# A nanobody against an ArsR family regulator, mutation by mutation

The target is an ArsR family transcriptional regulator from Rothia, and the binder is a nanobody. Every structure and every binding effect described here is computed, not measured in a laboratory. Residues are numbered sequentially along each chain shown.

Target sequence: MKPVEDQSPEVLAAVYSFGNALRLAIIRRLQDGPKFRAEIIGDLDVSWTSASHQLQYLREQGLVIAEQVPGVGRPVRYSLDPERVDEVLQAFLAYFRGDSLDAP

Starting nanobody sequence: QVQLQESGGGLVQAGGSLRLSCAASGSISNIKSTGWYRQAPGKEREFVATISSRGRTVYADSVKGRFTISRDNAKNTVYLQMNSLKPEDTAVYYCAVRILIDPDEGLYTTYWGQGTQVTVSS

This is the structural model for those sequences.
């Protein structure tokens, strides 16, 4: 068995973001547009802390953006970054399909 | 403070073309991306296309192959060329500029234009 091929940061971001059920659910909920944290995770059957951790992970991968919007208390909404989502998805698909990897 | 000036909307027959423009001015040094969104009556605002400061473009599936987003850095203007227009493209089109406001916290904000009406008649 060969060692695991070089997987780019984008391929790994796809594996850990799309391959995790809770993270995928968060991504799916954001497909309809920006949402407040409570709208994303308030009715998920998980702890608030766990869901907030997963949201933070997606932010660290650049897939989710925190945006300050007008309103009392300077509220924050979360959205998908379409450029980063496309980049990660395309890297995953290229790797999955066996497209040129430039490495064995 | 960012100011956005949209233009280029109007009435066009199906199969026709329009070119939207979004000129940005003010505090524009930290723009991450500029995009177009649209809102048809009775529907939520939906993503159409975006172009990043690095030039990467992303399109909604419903407009791929028909719409092209581009940028003129000298004019701080982003364009949306809309070809092969269909009645379902009828909407108010909004320019949106996403700005990094806190690099340490990774916090952004979005400035929106006033919108420009695009109407495609059959």

## The middle of CDR3

What happens when two neighbors in CDR3 both become small residues, in the mutant Gly106Ala/Leu107Ser?

Result: this mutant is predicted to be strongly deleterious, and the starting nanobody remains the working design. In that design, the backbone of Gly106 hydrogen-bonds to the target's Arg59, while Leu107 packs against the target's Ala66, Glu67, Gln68 and Val76. The model finds no reliable placement for the mutant, so its new contacts can't be read. A likely factor is that serine is too small and polar to replace leucine's nonpolar surface, though the two mutations are not separated.

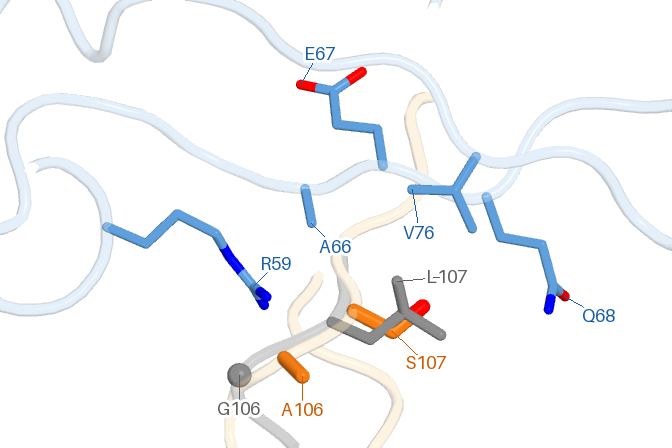
The mutations Leu107Ser and Gly106Ala, laid onto the earlier design's pose, with old side chains in gray, new ones in orange and the target's Arg59, Ala66, Glu67, Gln68 and Val76 in blue. Here and below, any dashes link polar atoms that lie close in one sampled model; the description keeps to bonds found in a majority of the models.

Can the same pair take larger side chains? The mutant Thr50Glu/Gly106Lys/Leu107Ile adds charge at position 106, keeps position 107 nonpolar, and places an acid at position 50 in CDR2.

Result: predicted affinity is far lower, and nothing is carried forward. Thr50 makes only a marginal contact with the target's Pro82, so little is lost there. Gly106 and Leu107 have more at stake: the backbone bond to Arg59 and the nonpolar packing described above. The modelled complex again lacks a dependable arrangement. Lysine near the target's Arg59 puts two positive charges close together, which may contribute, but the triple change leaves the cause open.

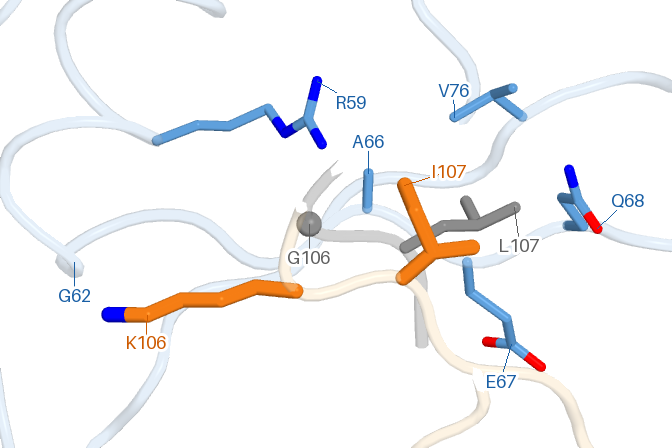
The mutations Leu107Ile and Gly106Lys near the target's Arg59, Gly62, Ala66, Glu67, Gln68 and Val76.

## Charge and aromatic surface across CDR2 and CDR3

How much do an arginine in CDR2 and a tyrosine in CDR3 matter? The mutant Arg56His/Tyr108Leu changes both.

Result: it is expected to reduce affinity sharply, so both original residues stay. Arg56 packs on the target's Glu83 and Glu87 and forms a salt bridge with its Asp86. Tyr108 packs on the target's Ile65, while its backbone pairs with the backbones of Ala66 and Gln68. No trustworthy pose emerges for the mutant. Histidine usually carries less positive charge than arginine, so a weaker attraction to Asp86 is one plausible reason; the loss of the tyrosine ring could be another.

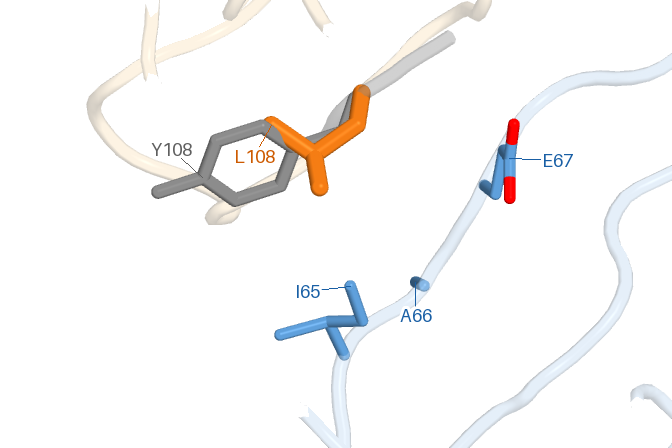
The mutation Tyr108Leu beside the target's Ile65, Ala66 and Glu67.

What if the charges themselves are removed or reversed? The mutant Arg56Phe/Arg98Glu/Ile101Leu makes position 56 aromatic, turns a CDR3 arginine into an acid, and swaps one nonpolar CDR3 residue for another.

Result: the mutant is predicted to be highly deleterious, and the working design is unchanged. Arg98 packs on the target's Ile65 and forms a salt bridge with its Glu67; Ile101 packs on Gln68. Phenylalanine cannot replace the salt bridge from Arg56 to Asp86, and the model can't place the altered binder with confidence. The clearest suspect is Glu98, which would bring a negative charge toward the negative Glu67, but the result belongs to all three mutations together.

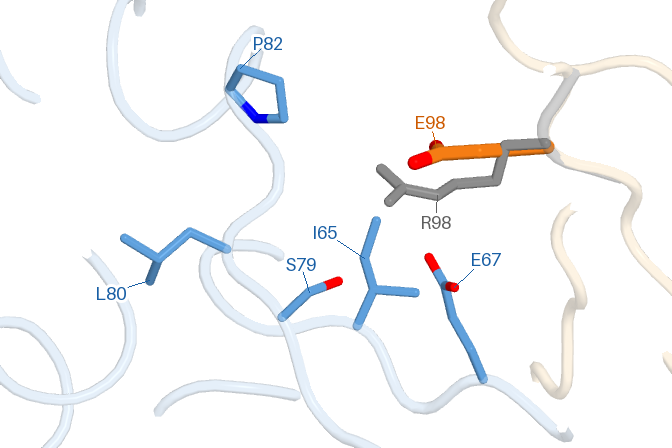
The mutation Arg98Glu, laid onto the earlier design's pose, near the target's Ile65, Glu67, Ser79, Leu80 and Pro82.

Would an acid suit position 106 better than a base? The mutant Gly106Glu/Thr110Leu tests it, alongside a nonpolar residue near the end of CDR3.

Result: predicted affinity falls steeply, and neither mutation is kept. Gly106 offers its backbone to the target's Arg59, and Thr110 hydrogen-bonds to the target's Glu67 through its side chain. The mutant has no well-defined modelled pose. On charge alone, glutamate might be expected to suit Arg59, so simple attraction does not account for this outcome. Leucine at 110 cannot make threonine's side-chain hydrogen bond, which may be part of the answer.

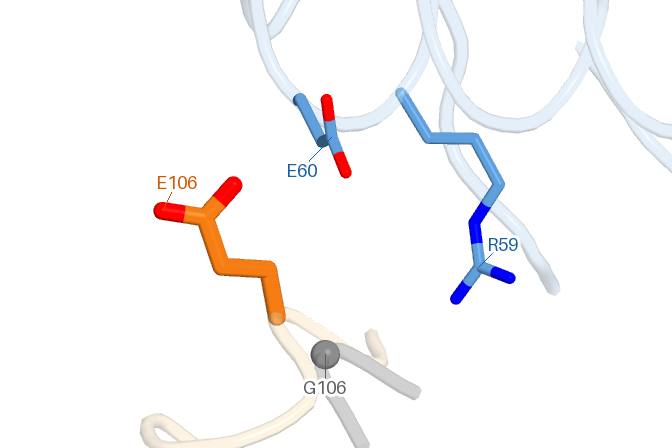
The mutation Gly106Glu near the target's Arg59 and Glu60.

## Position 58 and the start of CDR3

Does one extra carbon help in CDR2? The mutant Ser33Asn/Val58Ile lengthens a nonpolar side chain there and changes a polar residue in CDR1.

Result: the pair is predicted to be neutral, and the working design stays as it is. Neither Ser33 nor Asn33 has a lasting contact with the target. Val58 packs on the target's Pro82, Glu83 and Asp86, whereas Ile58 keeps only Pro82. Elsewhere, Arg56 gains packing on Asp86 and the backbone of Thr110 gains a hydrogen bond to Glu67, while framework residue Phe47 loses its contact with Pro82. These gains and losses may roughly cancel.

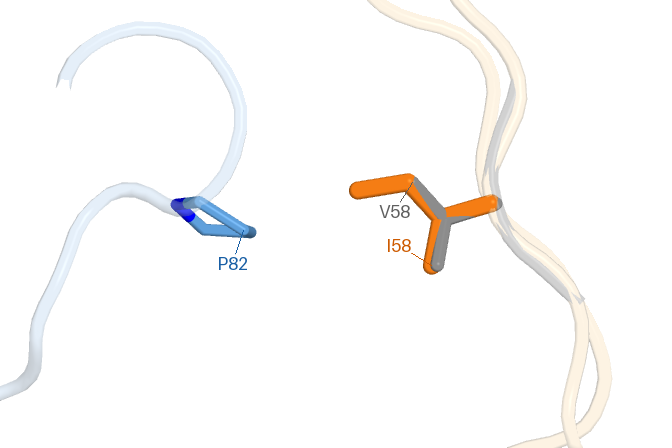
The mutation Val58Ile, with the old binder laid onto the new pose, beside the target's Pro82.

Can position 98 do without a charge altogether? The mutant Ser33Asn/Arg98Leu pairs the same CDR1 change with a nonpolar residue at the start of CDR3.

Result: the mutant is expected to enhance affinity by a clear margin, and both mutations enter the working design. Leu98 gives up the salt bridge to the target's Glu67 but packs on both Ile65 and Glu67. The backbone of Thr110 also gains a hydrogen bond to Glu67, although Phe47 loses Pro82 and Val58 loses Pro82 and Glu83. Leucine's nonpolar surface is a natural match for Ile65, which may outweigh the lost charge pair. Asn33 still has no steady contact, though its share is not isolated.

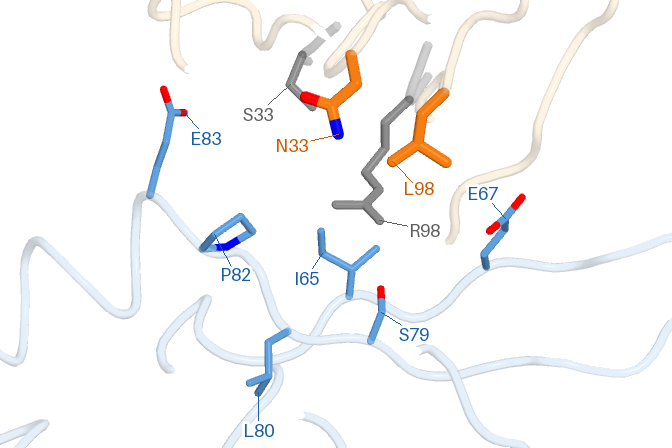
The mutations Arg98Leu and Ser33Asn, with the target's Ile65, Glu67, Ser79, Leu80, Pro82 and Glu83.

If the target offers acids, will more arginines hold it better? The mutant Ser52Arg/Thr110Arg adds one in CDR2 and one in CDR3.

Result: predicted affinity is plainly lower, and both mutations are dropped. Ser52 hydrogen-bonds to the target's Glu83, while Arg52 merely packs on it. At 110, threonine's hydrogen bonds to Glu67, from backbone and side chain, give way to a salt bridge. Val58 regains Glu83, but Lys32 in CDR1 loses its packing on Ile65. Arginine is much larger than serine or threonine, so the new charge contacts may come at the cost of a good fit; the contacts alone don't settle it.

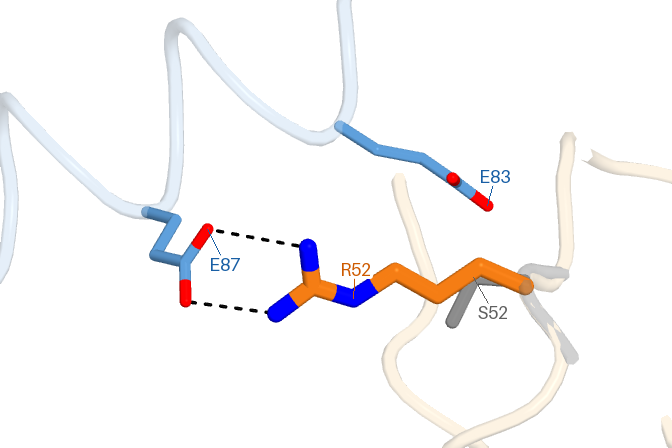
The mutation Ser52Arg, with the old binder laid onto the new pose, near the target's Glu83 and Glu87.

## The CDR3 strand and the loop tips

Is the Leu107–Tyr108 pair replaceable by a flexible nonpolar residue and a small polar one? The mutant is Leu107Met/Tyr108Ser.

Result: this is expected to hurt affinity badly, and the working design holds. Leu107 still packs on the target's Ala66, Glu67, Gln68 and Val76, and Tyr108 on Ile65, with its backbone bonded to those of Ala66 and Gln68. The mutant yields no pose worth interpreting. Methionine remains nonpolar, so the loss of tyrosine's large aromatic surface at 108 is the easier change to blame, though only as an inference.

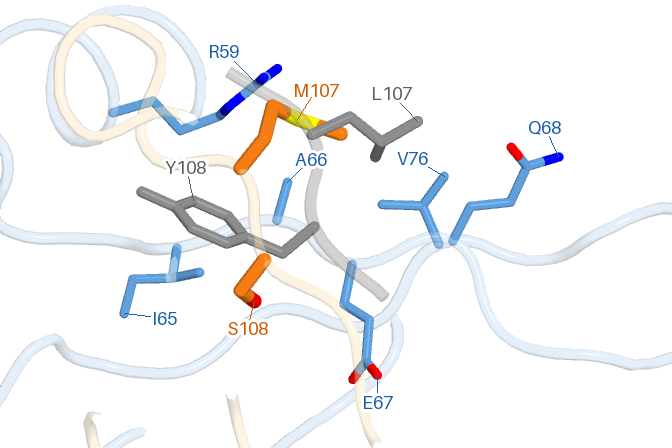
The mutations Leu107Met and Tyr108Ser near the target's Arg59, Ile65, Ala66, Glu67, Gln68 and Val76.

What do two glycines contribute, one in CDR2 and one in CDR3? The mutant Gly55Leu/Gly106Gln gives each a side chain.

Result: predicted affinity is essentially unchanged, so the glycines remain. Gly55 has no lasting contact, and Leu55 only grazes the target's Glu83. Gly106 now lies at the margin of Arg59 and Ala66; Gln106 touches the same two and Glu60, just as lightly. Lys32 gains packing on Asp81. With such slight contacts on both sides, a small effect is unsurprising, and glutamine adds no net charge beside Arg59.

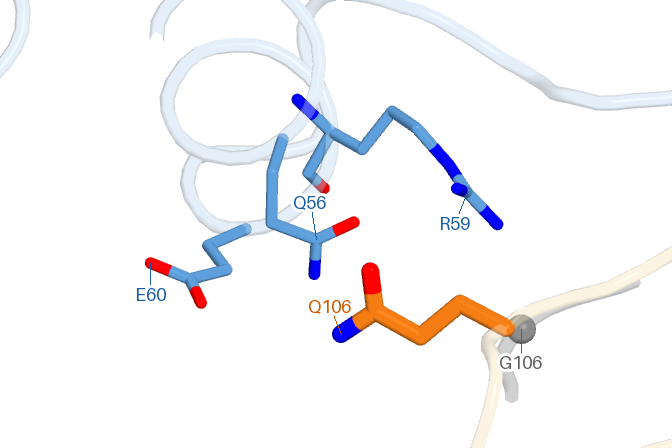
The mutation Gly106Gln near the target's Gln56, Arg59 and Glu60.

## CDR2 against the target's Asp32 and Pro82

How does isoleucine at 58 behave now that position 98 is leucine? The mutant Ser53Asn/Val58Ile/Thr109Asn combines it with two polar changes, in CDR2 and CDR3.

Result: the mutant is predicted to be strongly beneficial, and all three mutations are carried forward. Val58 has no steady contact in this working design, whereas Ile58 packs on the target's Asp32 and Pro82. Framework residues join in: Tyr37 packs on Arg77, and Phe47 on Asp32 and Gly33. Asn53 only brushes Glu83. There are costs, as Leu107 loses Val76 and the side chain of Asn109 loses threonine's hydrogen bond to the backbone of Gln68. The larger nonpolar residue at 58 probably helps, but the gain is shared among three mutations.

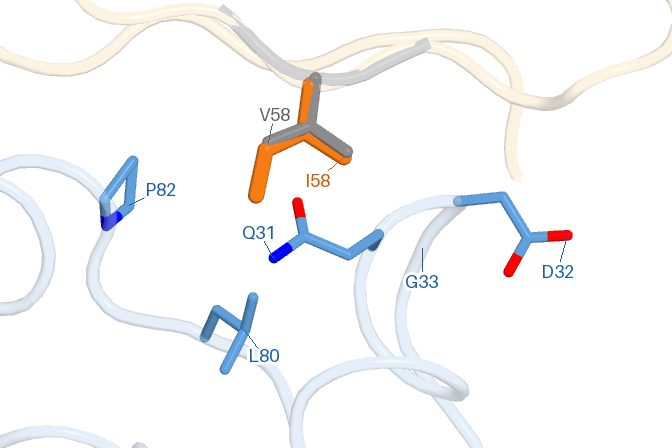
The mutation Val58Ile, with the old binder laid onto the new pose, near the target's Gln31, Asp32, Gly33, Leu80 and Pro82.

Is that extra carbon needed, and can position 110 be proline? The mutant Ile58Val/Thr110Pro asks both.

Result: predicted affinity drops heavily, and the working design keeps Ile58 and Thr110. Ile58 packs on the target's Asp32 and Pro82, and the side chain of Thr110 hydrogen-bonds to Glu67. The computed structure offers no firm pose for the mutant. Valine is present at 58 in earlier working designs, so it is hardly ruinous by itself. Proline, which cannot make threonine's side-chain hydrogen bond, is the likelier problem.

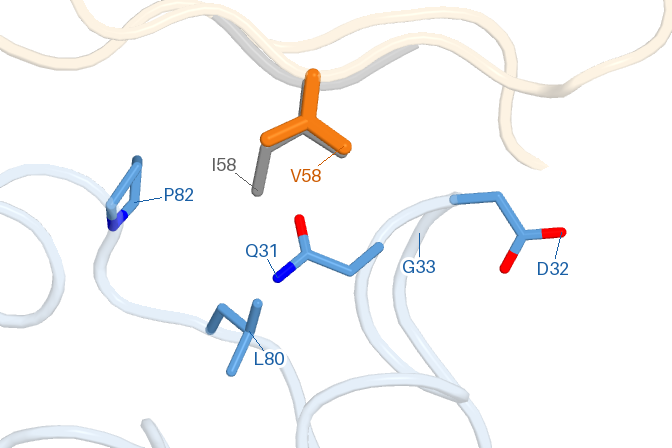
The mutation Ile58Val, laid onto the earlier design's pose, near the target's Gln31, Asp32, Gly33, Leu80 and Pro82.

## The CDR3 strand beside Ile65 to Gln68

Can this stretch become more polar? The mutant Leu107His/Tyr108His/Asn109Glu changes three consecutive CDR3 residues.

Result: a large loss of affinity is expected, and none of the three is kept. Leu107 packs on the target's Ala66 and Gln68, Tyr108 packs on Ile65 and pairs through its backbone with Ala66 and Gln68, and Asn109 lightly touches Glu67 and Gln68. The model cannot settle on a placement for the mutant. Glu109 would add a negative charge near the target's Glu67, a probable source of repulsion, while the histidines are more polar than the residues they replace.

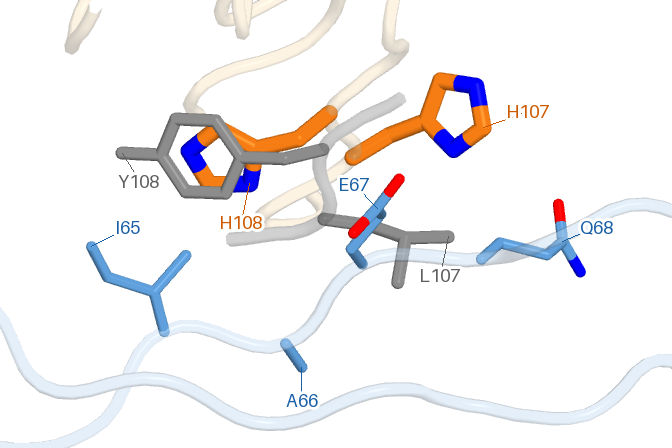
The mutations Tyr108His and Leu107His, laid onto the earlier design's pose, near the target's Ile65, Ala66, Glu67 and Gln68.

What if the backbone itself is constrained? The mutant Glu105Asp/Tyr108Pro shortens an acid and puts proline in the middle of the strand.

Result: the mutant is predicted to be severely deleterious, leaving the working design intact. Glu105 reaches the target's Arg59 through its backbone, so a shorter side chain need not break that bond. Tyr108 relies on its backbone for bonds to Ala66 and Gln68, and on its side chain for Ile65. No convincing pose is found. Proline has no backbone N–H, so it is poorly suited to this pairing, a reasonable but unisolated explanation.

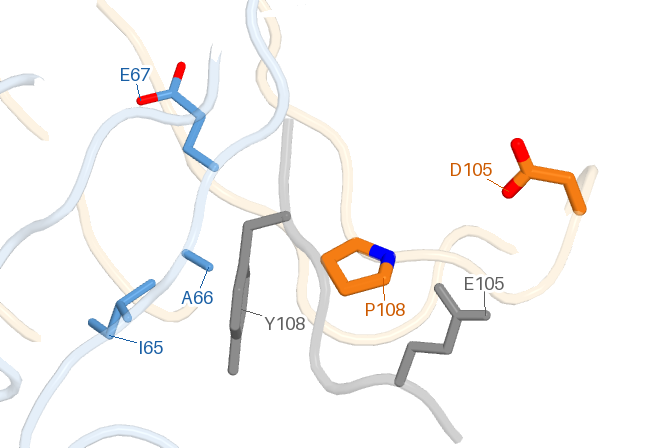
The mutations Tyr108Pro and Glu105Asp, laid onto the earlier design's pose, near the target's Ile65, Ala66 and Glu67.

## Both loops again

Could position 58 use a charge, with an aromatic ring at 110? The mutant is Ile58Arg/Thr110Phe.

Result: it is expected to reduce affinity greatly, and Ile58 and Thr110 stay. Arg58 could in principle attract the target's Asp32, but it would replace the nonpolar side chain that packs on Asp32 and Pro82. Phe110 cannot make the side-chain hydrogen bond that Thr110 makes to Glu67. The mutant's pose is too uncertain to show which matters more; the lost hydrogen bond is one likely reason.

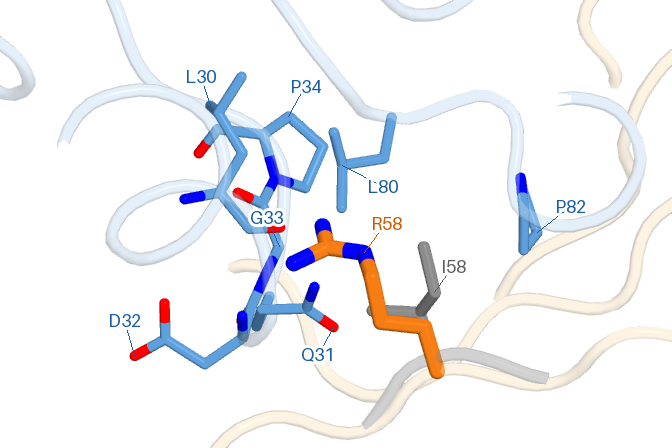
The mutation Ile58Arg, laid onto the earlier design's pose, near the target's Leu30, Gln31, Asp32, Gly33, Pro34, Leu80 and Pro82.

Do aromatic residues at 54 and 98 compensate for losing the one at 108? The mutant is Arg54Trp/Leu98Tyr/Tyr108Glu.

Result: predicted affinity is much lower, and the working design is retained. Arg54, in CDR2, packs on the target's Glu83 and hydrogen-bonds to it through its backbone. Leu98 packs on Ile65 and Glu67, and Tyr108 on Ile65. The mutant gets no dependable pose. Glu108 would set a negative charge against nonpolar Ile65, a poor match that may weigh heavily here, but three changes arrive together.

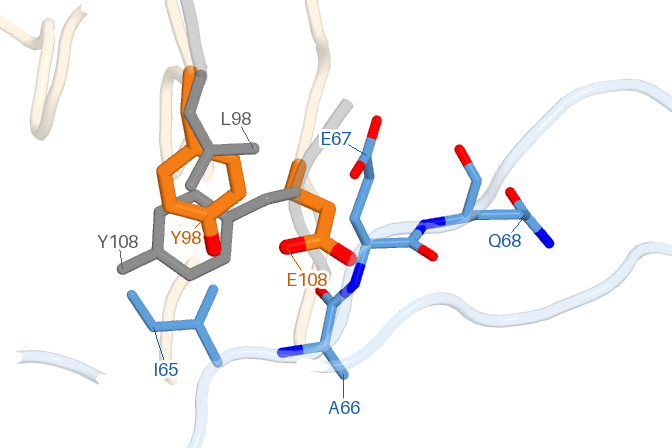
The mutations Tyr108Glu and Leu98Tyr, laid onto the earlier design's pose, near the target's Ile65, Ala66, Glu67 and Gln68.

How exact must the nonpolar shape at 98 be? The mutant Leu98Ile/Asn109Leu swaps leucine for its isomer and makes position 109 nonpolar.

Result: another large drop in affinity is predicted, and neither mutation is adopted. Leu98 packs on the target's Ile65 and Glu67, while Asn109 makes only light contact with Glu67 and Gln68. Both changes look modest, no reliable pose is available, and the contacts do not explain a loss of this size. The loss of a polar side chain at 109 may contribute.

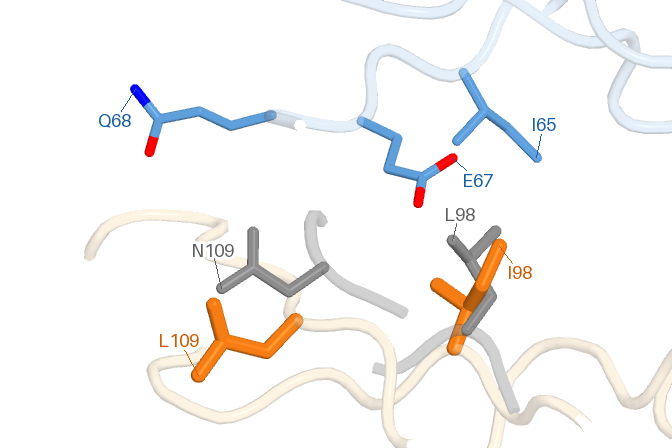
The mutations Leu98Ile and Asn109Leu, laid onto the earlier design's pose, near the target's Ile65, Glu67 and Gln68.

What if 109 returns to threonine while CDR2 gains a nonpolar residue? The mutant is Thr50Ile/Asn109Thr.

Result: the mutant is expected to help, by a clear margin, and both mutations join the working design. Thr50 has no steady contact, while Ile50 packs on the target's Pro82. Thr109 restores the side-chain hydrogen bond to the backbone of Gln68 that Asn109 lacks. A nonpolar side chain against proline is a sensible match, and the regained bond is a second plausible benefit; their shares are unknown.

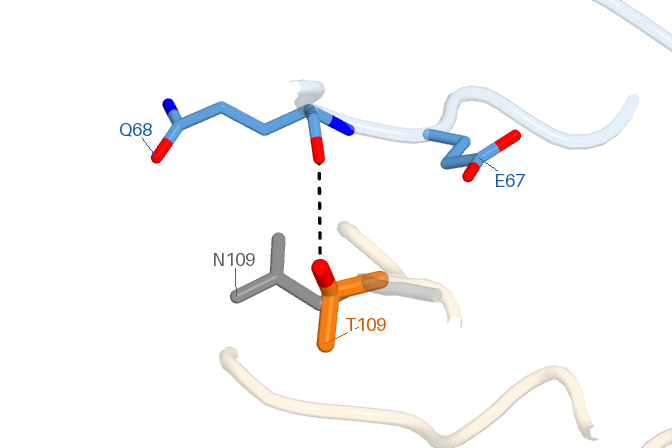
The mutation Asn109Thr near the target's Glu67 and Gln68.

## The overall best design

The best design is the one reached with this last mutant. It differs from the starting nanobody by Ser33Asn, Thr50Ile, Ser53Asn, Val58Ile and Arg98Leu, and its predicted affinity is far higher.

Final nanobody sequence: QVQLQESGGGLVQAGGSLRLSCAASGSISNIKNTGWYRQAPGKEREFVAIISNRGRTIYADSVKGRFTISRDNAKNTVYLQMNSLKPEDTAVYYCAVLILIDPDEGLYTTYWGQGTQVTVSS

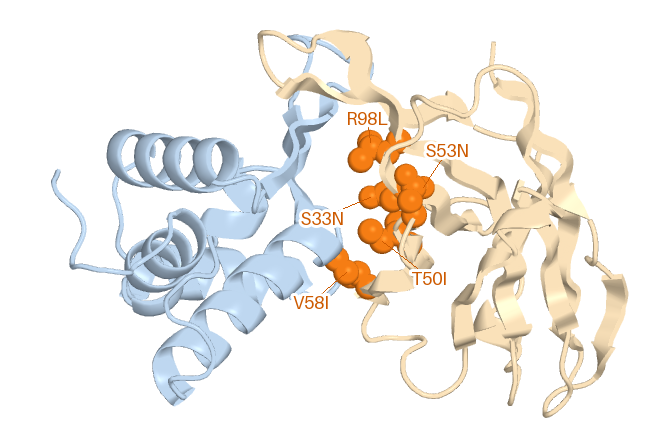
The whole final complex, with the target in pale blue, the binder in pale orange and the side chains that differ from the start as orange spheres.

## What this target wants from a binder

The predictions favor a CDR3 strand that runs along the target's Ile65 to Gln68. Position 108 wants tyrosine, for its ring on Ile65 and its backbone bonds to Ala66 and Gln68; leucine, serine, histidine, proline and glutamate all appear only in mutants that fare far worse. Position 107 favors leucine, and position 98 a nonpolar leucine over arginine. Positions 109 and 110 suit small polar side chains, with threonine the best supported at both. Position 106 tolerates glutamine, at least beside Leu55.

CDR2 needs two kinds of chemistry. Isoleucines at 50 and 58 supply nonpolar surface for Pro82, though the benefit at 58 depends on the surrounding design. Arg56 answers the acidic Asp86, as Lys32 in CDR1 answers Asp81, although Lys32 is never varied.

The predictions advise against acids near Glu67, proline at 108 or 110, and the assumption that an added salt bridge will repay a lost fit. Most of these mutations were tried in combination, so these are preferences to test one at a time, not settled rules.